# Editing an antibody against a galactitol transporter subunit

The target is subunit IIB of a PTS galactitol transporter from Bacillota, part of a bacterial sugar uptake system.

Target sequence: MKKIIVACGSGIATSTVALTKIKTGLESRGKLEDIQFVQTSLSELPTLVEGASVIVTTAQGGDGFGVPVVSGLGLITGIGVDKVIDDIIEKANL

Starting antibody Fv: VH: QVELVQSGAEVKKPGESLKISCKGSGYNFTDYIIGWVRQAPGKGLEWMGIIIIILDLIRYSPSFQGQVTISADKSISTAYLQWSSLKASDTAMYYCATNTIYDSGAYYWGQGTLVTVSS VL: DIALTQPASVSGSPGQSITISCTGTSSDGRRVIAFSWYQQHPGKAPKLMIYDVSKRPSGVSNRFSGSKSGNTASLTISGLQAEDEADYYCSSDAEDSILYVFGGGTKLTVL

Numbering is sequential along each chain, and antibody residues are marked heavy or light. The target site spans a loop and helix from G9 to V17, a polar stretch from Q39 to E44, and a largely hydrophobic patch at L73, I76 and T77.

Nothing here is measured: structures and outcomes alike are computed. Each step makes replacements in the best design so far, the parent.

## Step 1: heavy I to L at position 54, N to P at 99

In what direction, if any, does this pair move binding?

Prediction: Sharply downward. In the parent, heavy I54 grazes target I76 and T77, and heavy N99 grazes target S10. The variant has no reliable pose. Proline may distort CDR-H3, but the two effects cannot be separated.

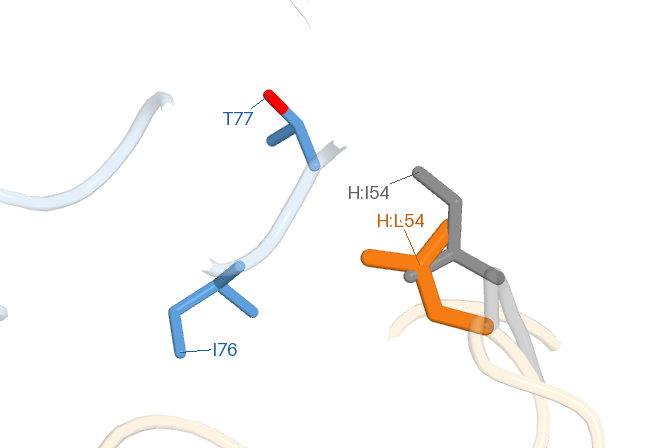
Heavy I to L at position 54 near target I76 and T77, with the old side chain gray, the new orange and the target blue. Here and below, any dashes link polar atoms that lie close in one sampled model; the text counts only contacts that most of the models share.

## Step 2: light D to W at position 52

Does this variant at least match the parent?

Prediction: No, it falls far short. Light D52 lies against target G9 and hydrogen-bonds to target S41 and S43. Tryptophan, probably too bulky for this polar spot, leaves the antibody's placement uncertain.

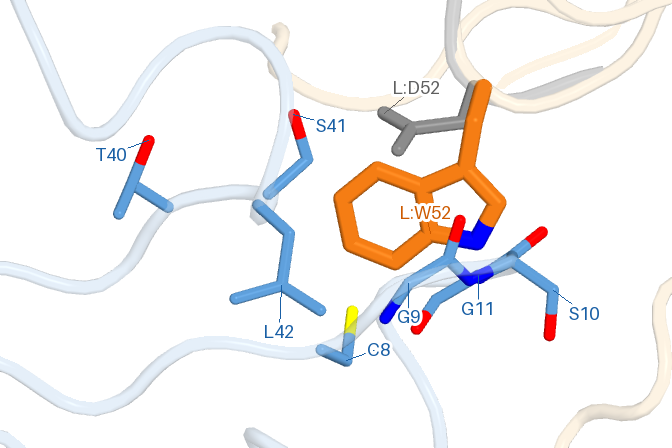
Light D to W at position 52, overlaid on the parent's pose near target G9 and S41.

## Step 3: light I to F at position 33

Does this variant bind better or worse than the parent?

Prediction: Far better. Light I33 touches target I12 and T40, whereas the phenylalanine rests against target Q39 and T40, and the pose shifts. Heavy I33 and W47 now reach target I12, and heavy I50 reaches target A13. This hydrophobic packing plausibly outweighs the hydrogen bonds heavy D103 loses to target G9 and S10. The variant becomes the parent.

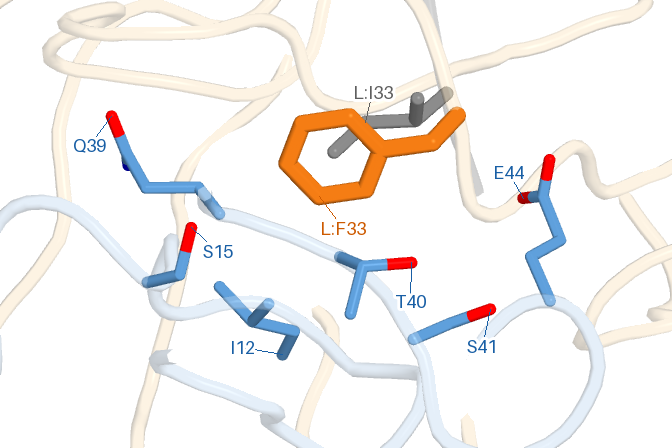
Light I to F at position 33, with target I12, Q39 and T40.

## Step 4: heavy L to I at position 57; light A to S at 34, D to G at 52

Which way do these replacements push binding?

Prediction: Steeply downward. In the parent, heavy L57 brushes target V17, the light A34 backbone bonds to target E44, and light D52 bonds to target S41 and S43. No dependable complex emerges, so the cause is unresolved.

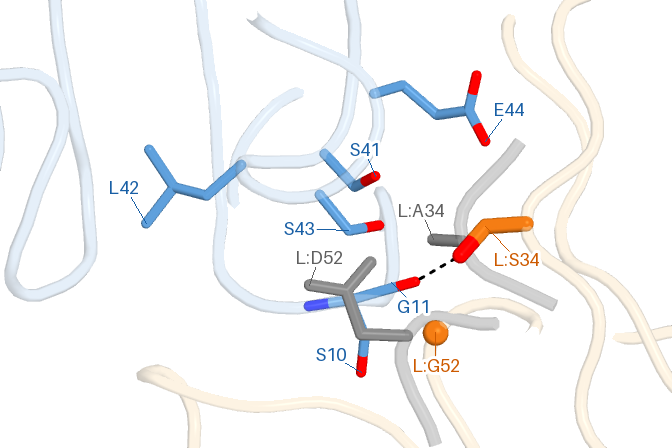
Light D to G at position 52 and A to S at 34, with target S41, S43 and E44.

## Step 5: light F to D at position 33

How, if at all, does aspartate move binding?

Prediction: Far downward. The ring that covers target Q39 and T40 is gone, and no convincing pose remains. A small acid probably cannot supply that packing, and nearby target E44 may repel it.

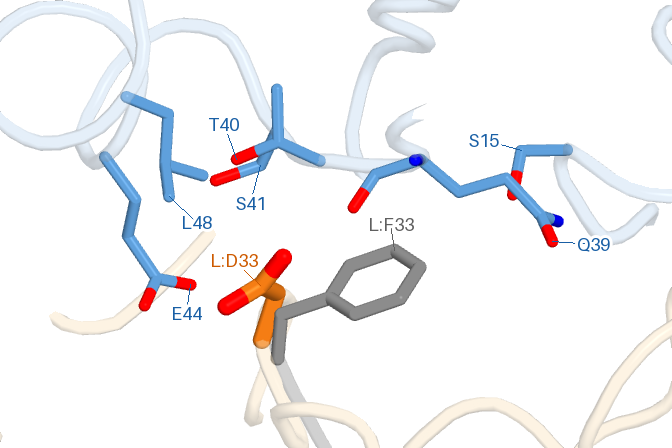
Light F to D at position 33, overlaid on the parent's pose near target Q39, T40 and E44.

## Step 6: light Y to L at position 100

Is this variant at least as good as the parent?

Prediction: Yes, it roughly matches it. Light Y100 covers target G11 through T14 and bonds to the G11 backbone. Leucine keeps only target I12, while heavy L57 gains target V17 and a few other contacts lapse. Tyrosine's hydrogen bond seems dispensable. The parent stays.

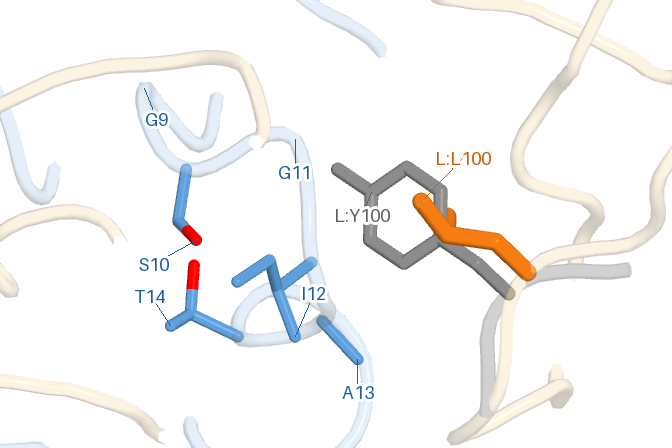
Light Y to L at position 100, with target G11 through T14.

## Step 7: light D to A at position 52, S to H at 97

Is binding better or worse with this pair?

Prediction: Much worse. Alanine cannot make light D52's side-chain bonds to target S41 and S43, and histidine replaces light S97, whose backbone bonds to target T14 and T16. The variant cannot be placed reliably, and either change could be responsible.

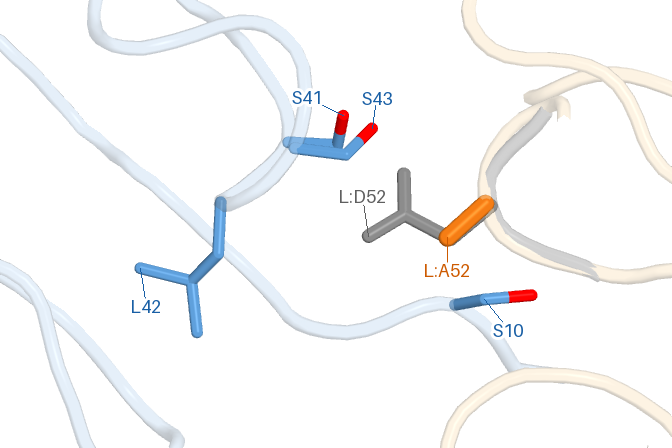
Light D to A at position 52, overlaid on the parent's pose near target S41 and S43.

## Step 8: light D to G at position 96, I to F at 98, Y to R at 100

In which direction does this trio push binding?

Prediction: Upward. Light positions 96 and 98 keep their backbone bonds to target Q39 and T14, respectively, and light F98 adds packing against target T16 and V17. Light R100 only skims the surface tyrosine covered, and light D93 loses its bonds to target S15. The new ring may compensate, though its contribution is not isolated. All three replacements carry forward.

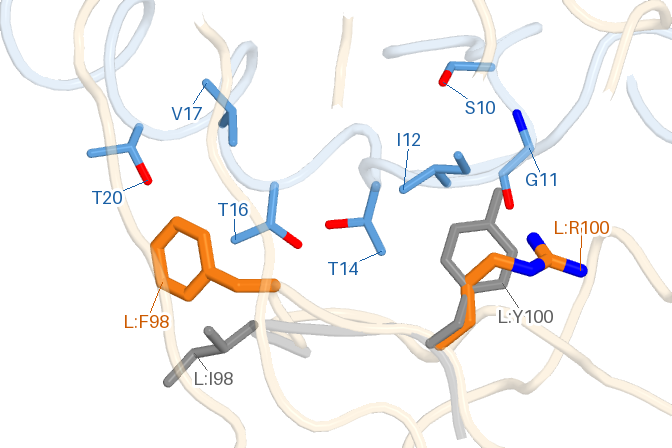
Light Y to R at position 100 and I to F at 98, with target I12, T14, T16 and V17.

## Step 9: heavy L to I at position 55, N to L at 99; light R to V at 31

Where, if anywhere, do these replacements move binding?

Prediction: A long way down. In the parent, heavy L55 meets target I76 and T77, heavy N99 meets target I12, and light R31 bonds to the target Q39 backbone. Losing two polar side chains may matter, but there is no trustworthy pose to check.

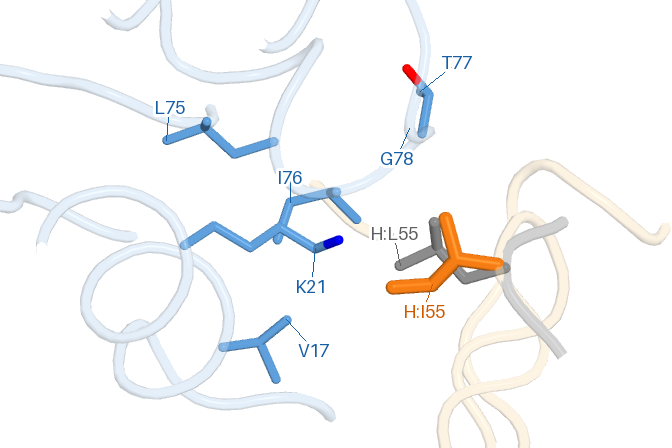
Heavy L to I at position 55, overlaid on the parent's pose near target I76 and T77.

## Step 10: heavy L to P at position 55; light F to W at 33, S to R at 97

Does this variant clear the bar set by the parent?

Prediction: No, it misses widely. Its placement is uncertain. Proline could disturb the fit of heavy position 55 against target I76 and T77, and tryptophan could crowd target Q39 and T40. Light S97 bonds through its backbone, which arginine retains.

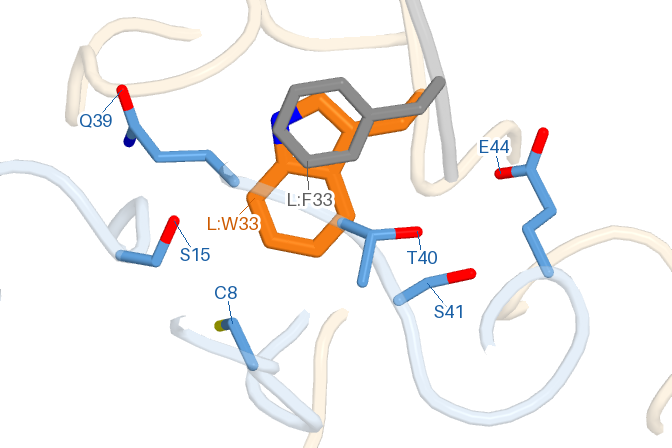
Light F to W at position 33, overlaid on the parent's pose near target Q39 and T40.

## Step 11: heavy I to F at position 33, N to I at 99; light V to H at 53

Does this combination bind better or worse?

Prediction: Far worse. Heavy position 33 trades target I12 and A13 for T14, heavy position 99 leaves target I12, and light position 53 loosens against target E44. Backbone bonds to target S43 and E44 also vanish, suggesting a poorer fit across the site.

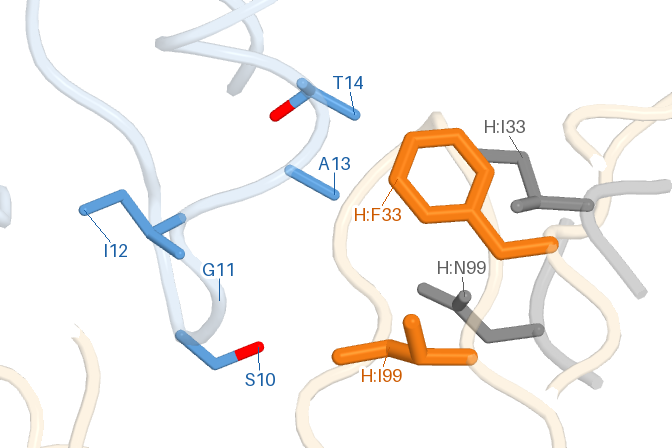
Heavy I to F at position 33 and N to I at 99, with target S10 through T14.

## Step 12: light S to R at position 97

Which way does arginine alone push binding?

Prediction: Nowhere; it stays about level. The backbone bonds to target T14 and T16 persist, and heavy L55 gains contact with target K21. This suggests that step 10's drop involves one or both of its other replacements. The parent is retained.

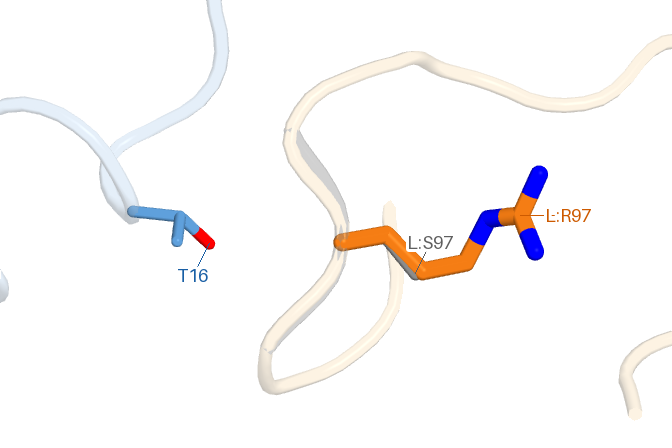
Light S to R at position 97, with target T16.

## Step 13: heavy Y to W at position 102; light S to M at 97

In what direction, if any, does binding move here?

Prediction: Sharply downward. Heavy W102 sits against target L73 as tyrosine does. Light M97 keeps the backbone bond to target T16 but loses the one to T14. These modest differences do not explain so large a drop.

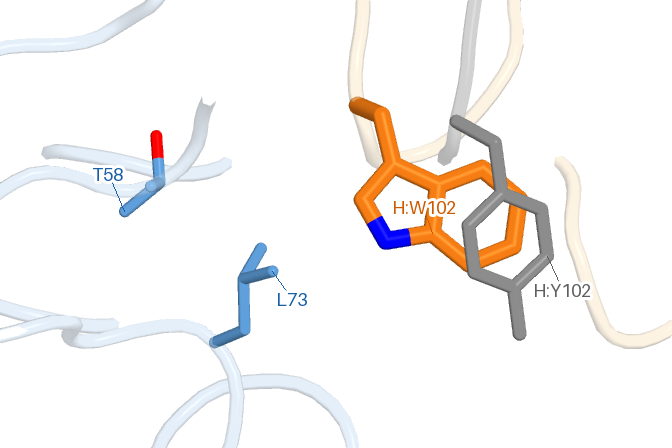
Heavy Y to W at position 102 near target T58 and L73, with the parent overlaid on the new pose.

## Step 14: light D to G at positions 52 and 93

Does this variant at least equal the parent?

Prediction: Yes, and surpasses it. Light G52 keeps only a backbone bond to target S43, but removes a negative charge beside target E44. Light position 93 leaves target T14 and just brushes I12. Heavy D103 regains target G9, while heavy I33 and W47 lose target I12.

Less repulsion or more flexibility may help. However, light G52 also appears in step 4's large drop, so its effect may depend on the surrounding residues. Both glycines carry forward.

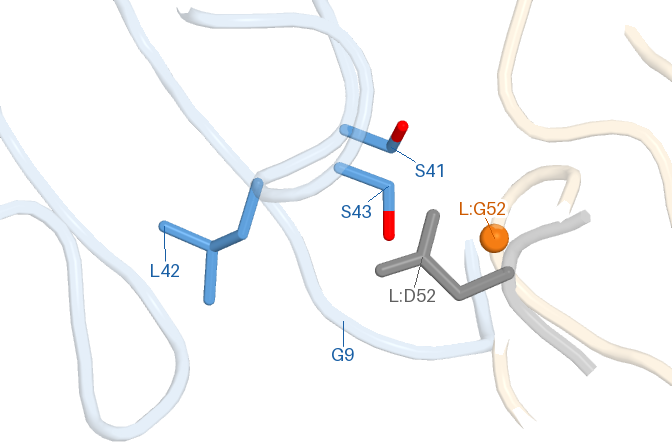
Light D to G at position 52, with target G9, S41 and S43.

## Step 15: heavy I to Q at position 54, I to H at 101

Is this pair better or worse for binding?

Prediction: Worse. Heavy Q54 still touches target T77. Heavy H101 keeps target I76 but swaps L73 for T14, and heavy D103 loses its bonds to target G9 and G11. Polar side chains probably suit this hydrophobic patch less well.

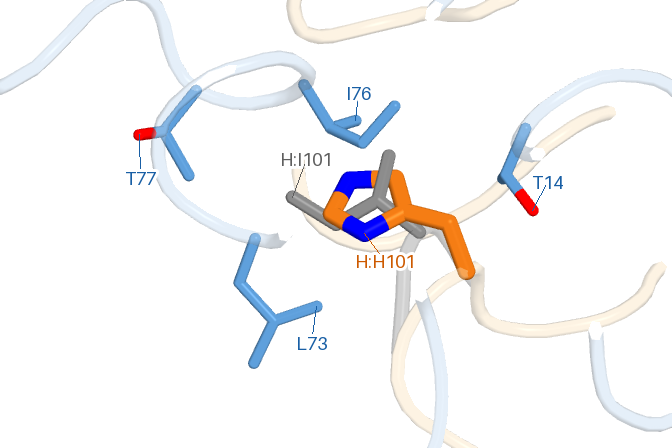
Heavy I to H at position 101, with target T14, L73 and I76.

## Step 16: light E to T at position 95

In which direction does threonine push binding?

Prediction: Neither; it holds about steady. Light E95 bonds to the target Q39 backbone, whereas threonine only grazes target L19 and Q39. A new bond from light R31 to target T40 may compensate. The parent stays.

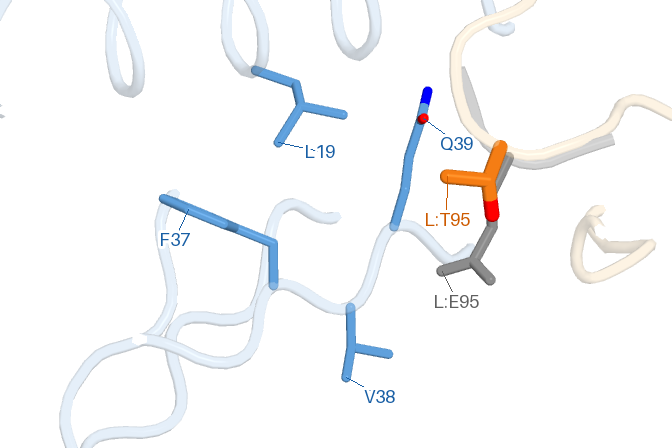
Light E to T at position 95, with target L19 and Q39.

## The resulting design

The best design comes from step 14 and is predicted to bind far better than the start. All its replacements are in the light chain: I to F at positions 33 and 98, D to G at 52, 93 and 96, and Y to R at 100.

Final sequence: VH: QVELVQSGAEVKKPGESLKISCKGSGYNFTDYIIGWVRQAPGKGLEWMGIIIIILDLIRYSPSFQGQVTISADKSISTAYLQWSSLKASDTAMYYCATNTIYDSGAYYWGQGTLVTVSS VL: DIALTQPASVSGSPGQSITISCTGTSSDGRRVFAFSWYQQHPGKAPKLMIYGVSKRPSGVSNRFSGSKSGNTASLTISGLQAEDEADYYCSSGAEGSFLRVFGGGTKLTVL

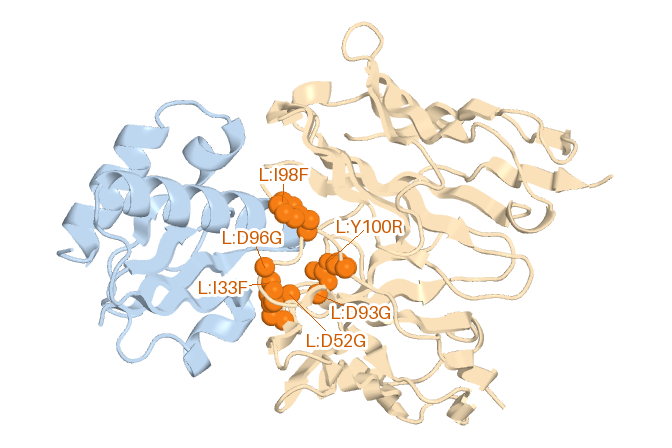
The final complex, with the target pale blue, the antibody pale orange and the replaced side chains as orange spheres.

## What this target wants

The predictions most clearly favor phenylalanine at light position 33, against target Q39 and T40. They also favor hydrophobic residues facing target L73, I76 and T77, supplied by heavy I54, I101 and Y102. Light F98, against target T16 and V17, belongs to a favored combination, as do light R100 and the new glycines, but none is tested alone.

Polar contacts complete the modelled interface. Heavy D103 hydrogen-bonds to the target loop from G9 to G11, and positively charged light R31 and K68 pair with target E44. Light positions 52, 96 and 97 contribute backbone bonds.

The predictions disfavor aspartate at light position 33 and tryptophan at light position 52. On weaker evidence from combined replacements, they also argue against proline at heavy positions 55 and 99, and against making heavy positions 54 and 101 polar together.